# Fitting a nanobody to a mixed polar and nonpolar site on a wheat O-methyltransferase

A surface that mixes acidic and hydrophobic side chains poses an awkward chemical problem: a binder has to cover the greasy parts without stripping water from charges it cannot pair. This site, formed by helices and loops of an O-methyltransferase domain-containing protein from Triticum, was such a surface.

Target sequence: MFTTDQDFLTAWQQLGAAAGGGQTTFKRTHGVSMGEDLGRNPRLLGVVDKAMVQISVMVTSRLLERFHRFDDVAVLVDVGGGTGSTLEMITSRYKHIRGINFDLPHVVTVHLDLICVEHIAGNMFDNVPTGDAIFLKTVLHMLDDNDCIKVLKNCNQALPDKGRLIAVEFVLPATPEVTRAAQNLYILDVMMLNNSEGGKERTVEEFLKLARESGFSGTFQSTYIFGNFWALEFTN

Starting nanobody (VHH): EVQLVESGGGLVQAGESLRLSCAASGSISDINSMGWYRQPPGKQREGVAAIDNRGKIAYAESVKGRFAISKANAKNTVYLQMNSLRPEDTAVYYCKVFYQGLFYWGQGTQVTVSS

Computed backbone of the complex, before any changes:
Amino acid sequence: MFTTDQDFLTAWQQLGAAAGGGQTTFKRTHGVSMGEDLGRNPRLLGVVDKAMVQISVMVTSRLLERFHRFDDVAVLVDVGGGTGSTLEMITSRYKHIRGINFDLPHVVTVHLDLICVEHIAGNMFDNVPTGDAIFLKTVLHMLDDNDCIKVLKNCNQALPDKGRLIAVEFVLPATPEVTRAAQNLYILDVMMLNNSEGGKERTVEEFLKLARESGFSGTFQSTYIFGNFWALEFTN
Amino acid sequence: EVQLVESGGGLVQAGESLRLSCAASGSISDINSMGWYRQPPGKQREGVAAIDNRGKIAYAESVKGRFAISKANAKNTVYLQMNSLRPEDTAVYYCKVFYQGLFYWGQGTQVTVSS
Repeated sequence: MFTTDQDFLTAWQQLGAAAGGGQTTFKRTHGVSMGEDLGRNPRLLGVVDKAMVQISVMVTSRLLERFHRFDDVAVLVDVGGGTGSTLEMITSRYKHIRGINFDLPHVVTVHLDLICVEHIAGNMFDNVPTGDAIFLKTVLHMLDDNDCIKVLKNCNQALPDKGRLIAVEFVLPATPEVTRAAQNLYILDVMMLNNSEGGKERTVEEFLKLARESGFSGTFQSTYIFGNFWALEFTN
Repeated sequence: EVQLVESGGGLVQAGESLRLSCAASGSISDINSMGWYRQPPGKQREGVAAIDNRGKIAYAESVKGRFAISKANAKNTVYLQMNSLRPEDTAVYYCKVFYQGLFYWGQGTQVTVSS
């Protein structure tokens, strides 16, 4: 797994090679279609898929090291939680939590061996299951602002008074800056490639605006994880 | 790196029992989940049973009451006791573990149940 800056540099070179050569950051101004069919480049699709798994494991591991506000959560809903791997890691550390993994029907019907989380099939744009806290990791970056508000409103409706939304996202700095860490450049390229059509990376102010417009008028806290990933907490 | 070694497969008659075991090699601890999958001839791989680090257990409906999963924590080993075997239980049985955010698979062991 990724343990050094050299590991990230190597992965970034492999991503550049798969994307048609050279060290590069995918740029919106170059017309790289973030909605362009990755199926036209099976090697690139494979590299991006592997990168997202590795980033997810690293993000979740570092989240558990640095973010501790799971102690008072009884029911945690992971909206867009995929196969439930992230929620399994969280509930293995916080064994008092009842974990609910929520994703599309074809996503959640796959595995017996993540049995300590409950898997519920559904569509986050319709509604989400009720819980004391809702967890969104790398979901909002895939959505345009209008779709983010729709999902966040559904999450707000599924939470009790003083319920928390916990979003884990790659956060752009408030002002442009040159990032020299290979880790940050690699992760940015992977996130941009993994965006669905209409998605984007956002600043903390942009995330806060979306949350406020969605009914999260309470407190806001942020916790740094690593590599520009932050845990962003909103209460209603 | 985690390597998984399955054993205990073989040929048996319908109604008999087999016990599979799977040992995780290396210096590892705190495996989150261990389980068994099977791939019947000409079919997709399907889940059979799982046990996690909290002691929770799940079974596929087709094996409930006949199969029992257990583990030996000190040995990082999971077992599948398969009783009242039927010809439709014929499959390659795979061990699967979830450890430090990743899944690992064994090489598989053949179970054949003749009528």

A script chose the substitutions, making each mutant from the running best. All structures and changes in binding were predicted, not measured. Numbering is sequential along each chain and follows no antibody scheme.

## 1. p.Phe98Met

In the binder's CDR3, Phe98 rested against target Ser85, Glu88 and Met89. Following p.Phe98Met, the complex showed improved predicted binding, and this mutant became the running best.

Met98 kept the same partners, while binder Asn53 gained a hydrogen bond to the backbone of target Ser92. A flexible thioether may have fitted this helix more easily than a rigid ring.

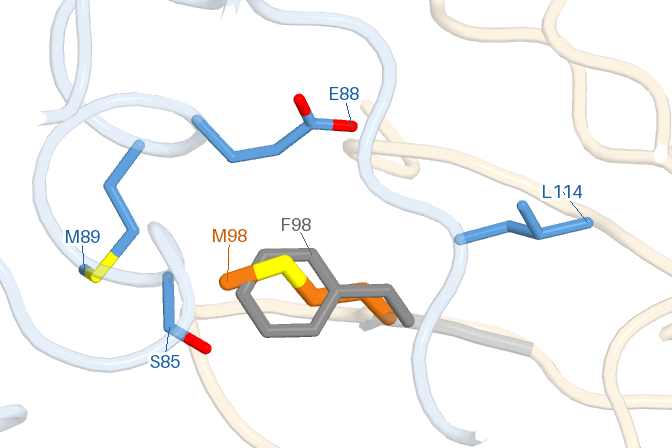
The p.Phe98Met site, with the old side chain gray, the new one orange, and target Ser85, Glu88, Met89 and Leu114 blue. Only one of the repeated predictions is pictured each time, with dashes for its possible hydrogen bonds; some don't hold up in repeat predictions, and the text doesn't count them.

## 2. p.Ile51Lys and p.Leu102Gly

Binder Ile51, in CDR2, grazed target Cys116, and Leu102, in CDR3, leaned on target Val57. The pair was predicted to destabilize the complex severely and was dropped.

The nanobody could no longer be placed reliably. Glycine removed a hydrophobic side chain and lysine may have disturbed CDR2, but their effects could not be separated.

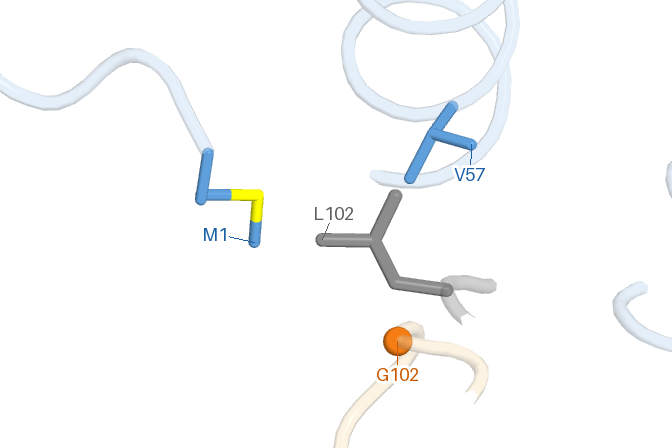
The p.Leu102Gly site with target Met1 and Val57.

## 3. p.Lys56Ile

This mutant changed CDR2 Lys56, which only brushed target Cys116. Predicted binding was diminished by the substitution, so the running best stood.

Ile56 made fuller contact with Cys116, but the bond from binder Asn53 to the target Ser92 backbone disappeared. The added nonpolar contact apparently did not repay what was lost.

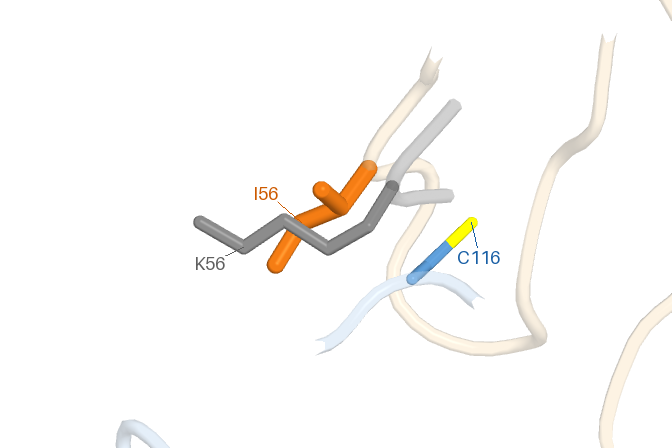
The p.Lys56Ile site with target Cys116.

## 4. p.Ile51Trp and p.Leu102Pro

Binder Ile51 lay at the edge of target Cys116, and binder Leu102 sat against target Val57. The double mutant's predicted affinity was far lower than that of the running best, and it was discarded.

No dependable binding geometry emerged. Tryptophan could have crowded the fold, or proline could have bent CDR3 out of shape.

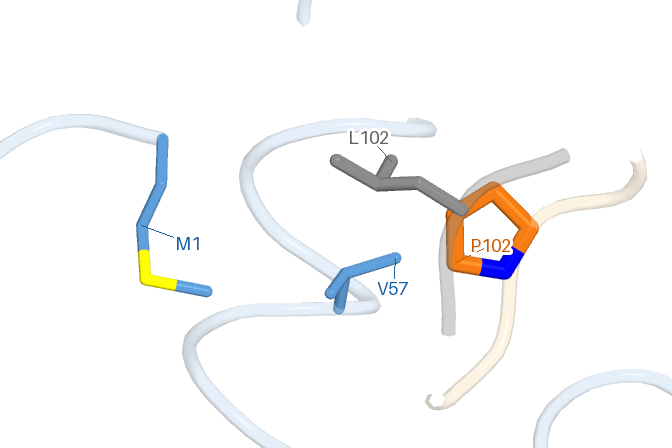
The p.Leu102Pro site with target Met1 and Val57.

## 5. p.Gly101Ser and p.Leu102Phe

In CDR3, Gly101 skimmed target Val57 and Met89, while its neighbour Leu102 contacted Val57. Following these substitutions, the complex showed greatly impaired predicted binding, and neither was kept.

The bound arrangement was too uncertain to interpret. The loop may have needed glycine's backbone freedom, leucine's shape, or both.

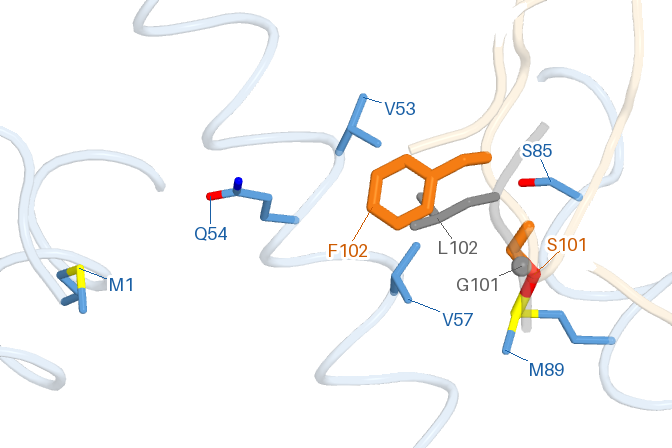
The p.Gly101Ser and p.Leu102Phe sites with target residues including Met1, Val57 and Met89.

## 6. p.Lys56Ile and p.Tyr59Trp

In CDR2, Lys56 lightly touched target Cys116, and Tyr59 had no consistent target partner. The computed outcome was a more stable complex, and both substitutions entered the running best.

Binder Ile56 and Ala58 settled against Cys116, and Trp59 grazed target Val110 and Leu114, although binder Met98 lost contact with target Met89. Since p.Lys56Ile alone had done worse on the same background, tryptophan made the difference. Its own contacts were faint, so it may have helped by shifting how CDR2 sat.

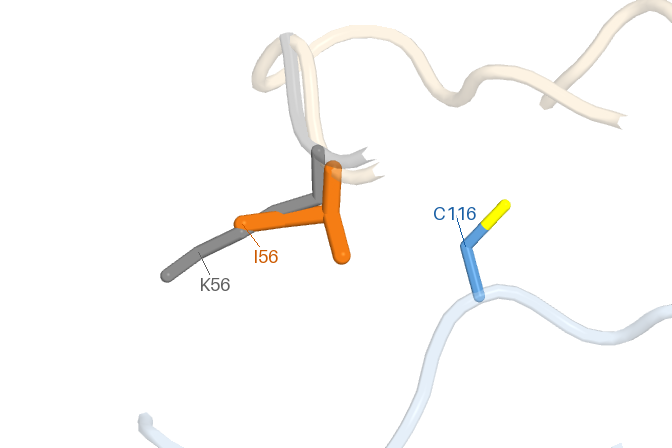
The p.Lys56Ile site beside target Cys116.

## 7. p.Ser33Arg and p.Gly101Asp

Here the changes fell on CDR1 Ser33, hydrogen-bonded to target Glu88, and CDR3 Gly101, in marginal contact with target Val57 and Met89. Modelled binding was sharply diminished, and the pair was rejected.

The prediction gave no trustworthy placement. Both substitutions put a larger, charged residue where space may have been limited.

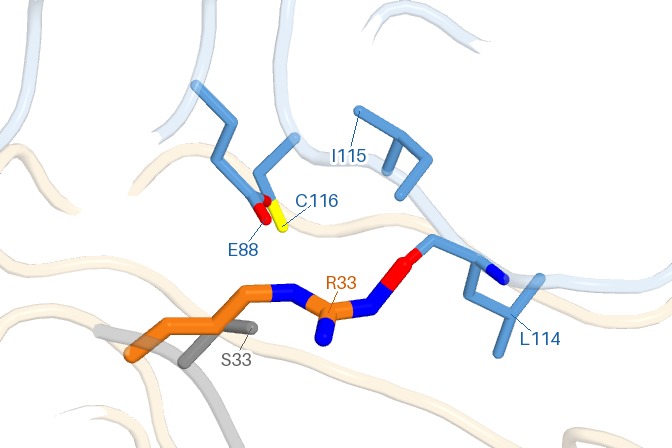
The p.Ser33Arg site with target Glu88, Leu114, Ile115 and Cys116.

## 8. p.Ser33Lys

Binder Ser33, the hydrogen-bond partner of target Glu88, was next changed alone. This mutant's computed affinity fell far below that of the running best, so serine stayed.

Lys33 formed a salt bridge with Glu88, bonded to the target Leu114 backbone and contacted target Cys116. Binder Tyr37 and Ala50 also gained contact with Leu114, and binder Asp52 no longer sat close to the like charge of Glu88. However, the hydrogen bond from binder Asn32 to target Ser92 was lost, as was the backbone bond between binder Gly47 and target His111.

Accommodating lysine probably shifted the nanobody, and partly burying its charge may have cost more than the salt bridge returned.

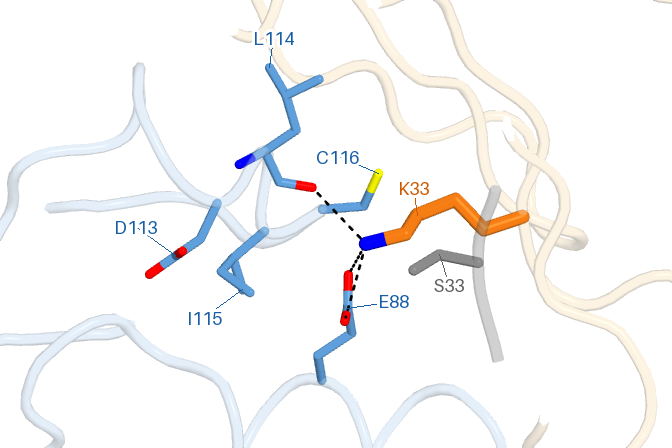
The p.Ser33Lys site with target Glu88 and Asp113 through Cys116.

## 9. p.Ala50Thr

Ala50, in CDR2, made only glancing contact with target Leu114 and Cys116. Following p.Ala50Thr, predicted binding was badly impaired, and alanine was retained.

There was no reliable complex to inspect. Because this was a lone substitution, a reasonable inference is that the position could not accommodate a branched, polar side chain.

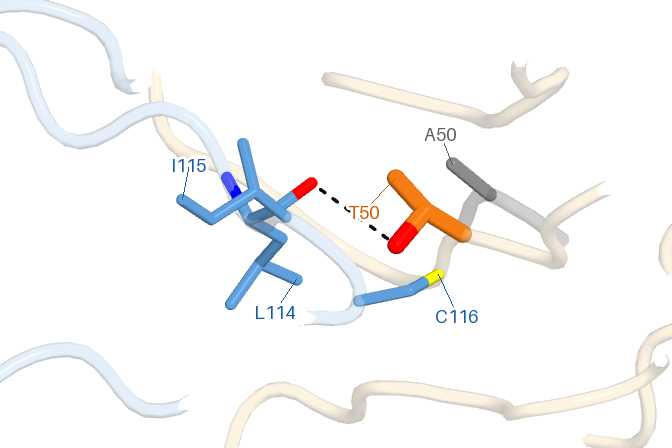
The p.Ala50Thr site with target Leu114, Ile115 and Cys116.

## 10. p.Ser33Ile and p.Ile56Thr

Binder Ser33 bonded to target Glu88, while binder Ile56 covered target Cys116. Together the substitutions were predicted to destabilize the complex greatly, leaving the running best in place.

The nanobody found no convincing position. Isoleucine's branching near the backbone may have fitted poorly, or threonine may have weakened the nonpolar cover over Cys116.

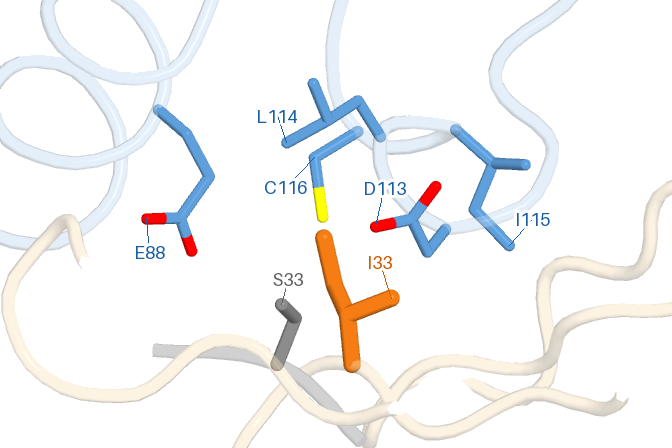
The p.Ser33Ile site with target Glu88 and Asp113 through Cys116.

## 11. p.Ser33Leu and p.Phe103Tyr

This mutant altered binder Ser33, bonded to target Glu88, and CDR3 Phe103, which lay against target Ile115. Predicted binding was enhanced, and both substitutions were carried forward.

Leu33 gave up the hydrogen bond and nestled against target Ile115 and Cys116. Tyr103 bonded to target Ser85, and binder Asp52 made added contact with Glu88. Leucine plausibly suited the hydrophobic loop without lysine's charge or isoleucine's early branch, though neither substitution was tested alone.

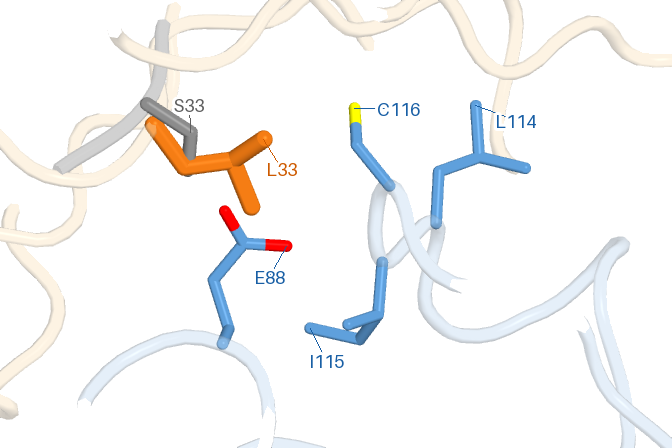
The p.Ser33Leu site with target Glu88, Leu114, Ile115 and Cys116.

## 12. p.Ala58Lys and p.Gln100Arg

CDR2 Ala58 was tucked against target Leu114 and Cys116, whereas CDR3 Gln100 just reached target Val57, Ser61 and Met89. The mutant's expected affinity was lower than that of the running best, and it was set aside.

Lys58 traded alanine's contacts for a hydrogen bond to the target Val117 backbone, while Arg100 stayed as peripheral as glutamine. The lost nonpolar fit was the likelier cause, but it was not isolated.

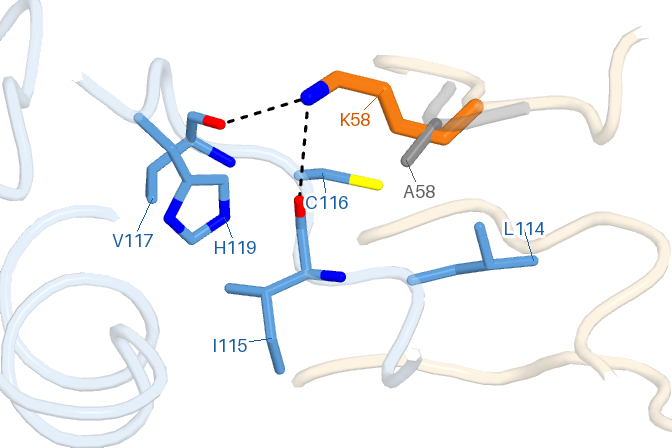
The p.Ala58Lys site with target residues including Leu114, Cys116 and Val117.

## 13. p.Asp52Leu and p.Gly101Ala

CDR2 Asp52 touched target Cys116 and Glu88, despite sharing the latter's charge, and binder Gly101 skimmed target Val57 and Met89. Following both substitutions, modelled binding was severely impaired, and neither was adopted.

No credible bound arrangement remained. Any relief of charge repulsion was apparently outweighed, perhaps because aspartate supported CDR2 or because CDR3 needed glycine.

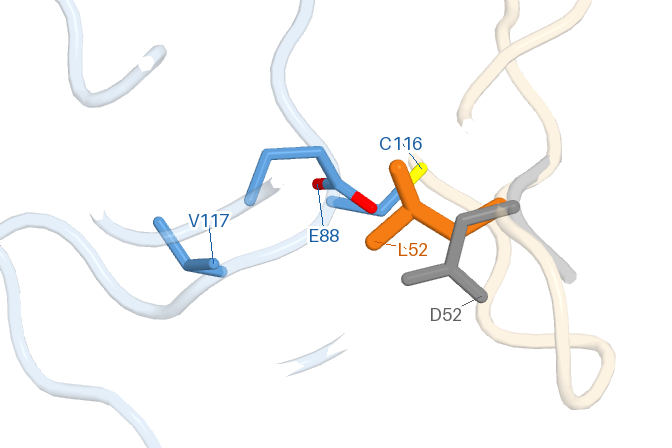
The p.Asp52Leu site, with the mutant overlaid on the earlier design's pose, beside target Glu88, Cys116 and Val117.

## 14. p.Gln100Arg and p.Tyr103Phe

Binder Gln100 brushed target Val57, Ser61 and Met89, and binder Tyr103 bonded to target Ser85. The pair left the predicted stability of the complex about unchanged, and the running best was kept.

Arg100 grazed Val57 and Met89, Phe103 returned to target Ile115, and binder Leu33 gained contact with target Glu88. The tyrosine hydroxyl thus seemed dispensable, hinting that leucine mattered more in mutant 11, although arginine could have masked a loss.

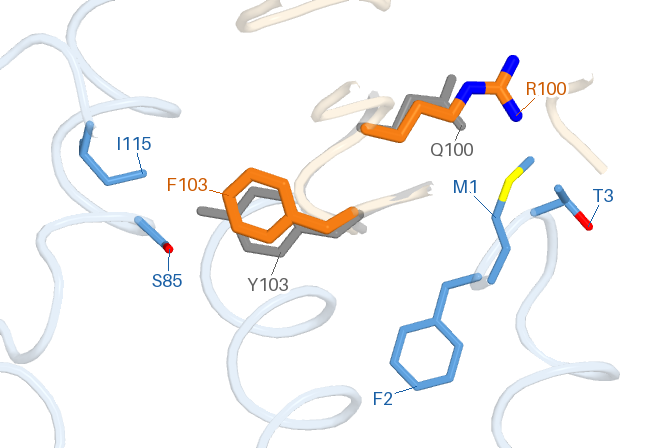
The p.Gln100Arg and p.Tyr103Phe sites with target residues including Met1, Ser85 and Ile115.

## The final design and what the predictions favor

The overall best was mutant 11, carrying p.Ser33Leu, p.Lys56Ile, p.Tyr59Trp, p.Phe98Met and p.Phe103Tyr. Its predicted binding was far better than the starting design's, with moderate confidence in the modelled interface.

Final sequence: EVQLVESGGGLVQAGESLRLSCAASGSISDINLMGWYRQPPGKQREGVAAIDNRGIIAWAESVKGRFAISKANAKNTVYLQMNSLRPEDTAVYYCKVMYQGLYYWGQGTQVTVSS

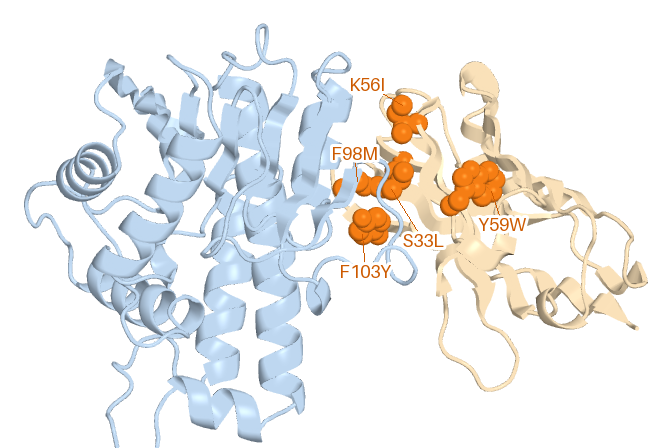
The whole final complex, with the target pale blue, the binder pale orange and side chains that differ from the start as orange spheres.

The predictions favored nonpolar cover over target Leu114 to Cys116, supplied by binder Leu33, small alanines at 50 and 58, and Ile56 when accompanied by Trp59. Against the target helices, they favored flexible Met98 in a CDR3 that kept Gly101 and Leu102, with either tyrosine or phenylalanine plausible at 103.

Polar contacts completed the interface. Binder Lys96 paired with target Asp113, and binder Asn32 bonded to target Ser92. Binder Tyr37, Gly47 and Arg54 bonded to the target backbone. None of these was varied, so their importance was inferred from contacts alone.

The predictions argued against lysine at binder position 33, threonine at 50 and Ile56 without Trp59. Changes at 51, 52, 58, 101 and 102 also fared poorly, though only ever in pairs. Overall, they favored side chains that fitted the hydrophobic patch while preserving the surrounding hydrogen bonds over a new salt bridge that came at those bonds' expense.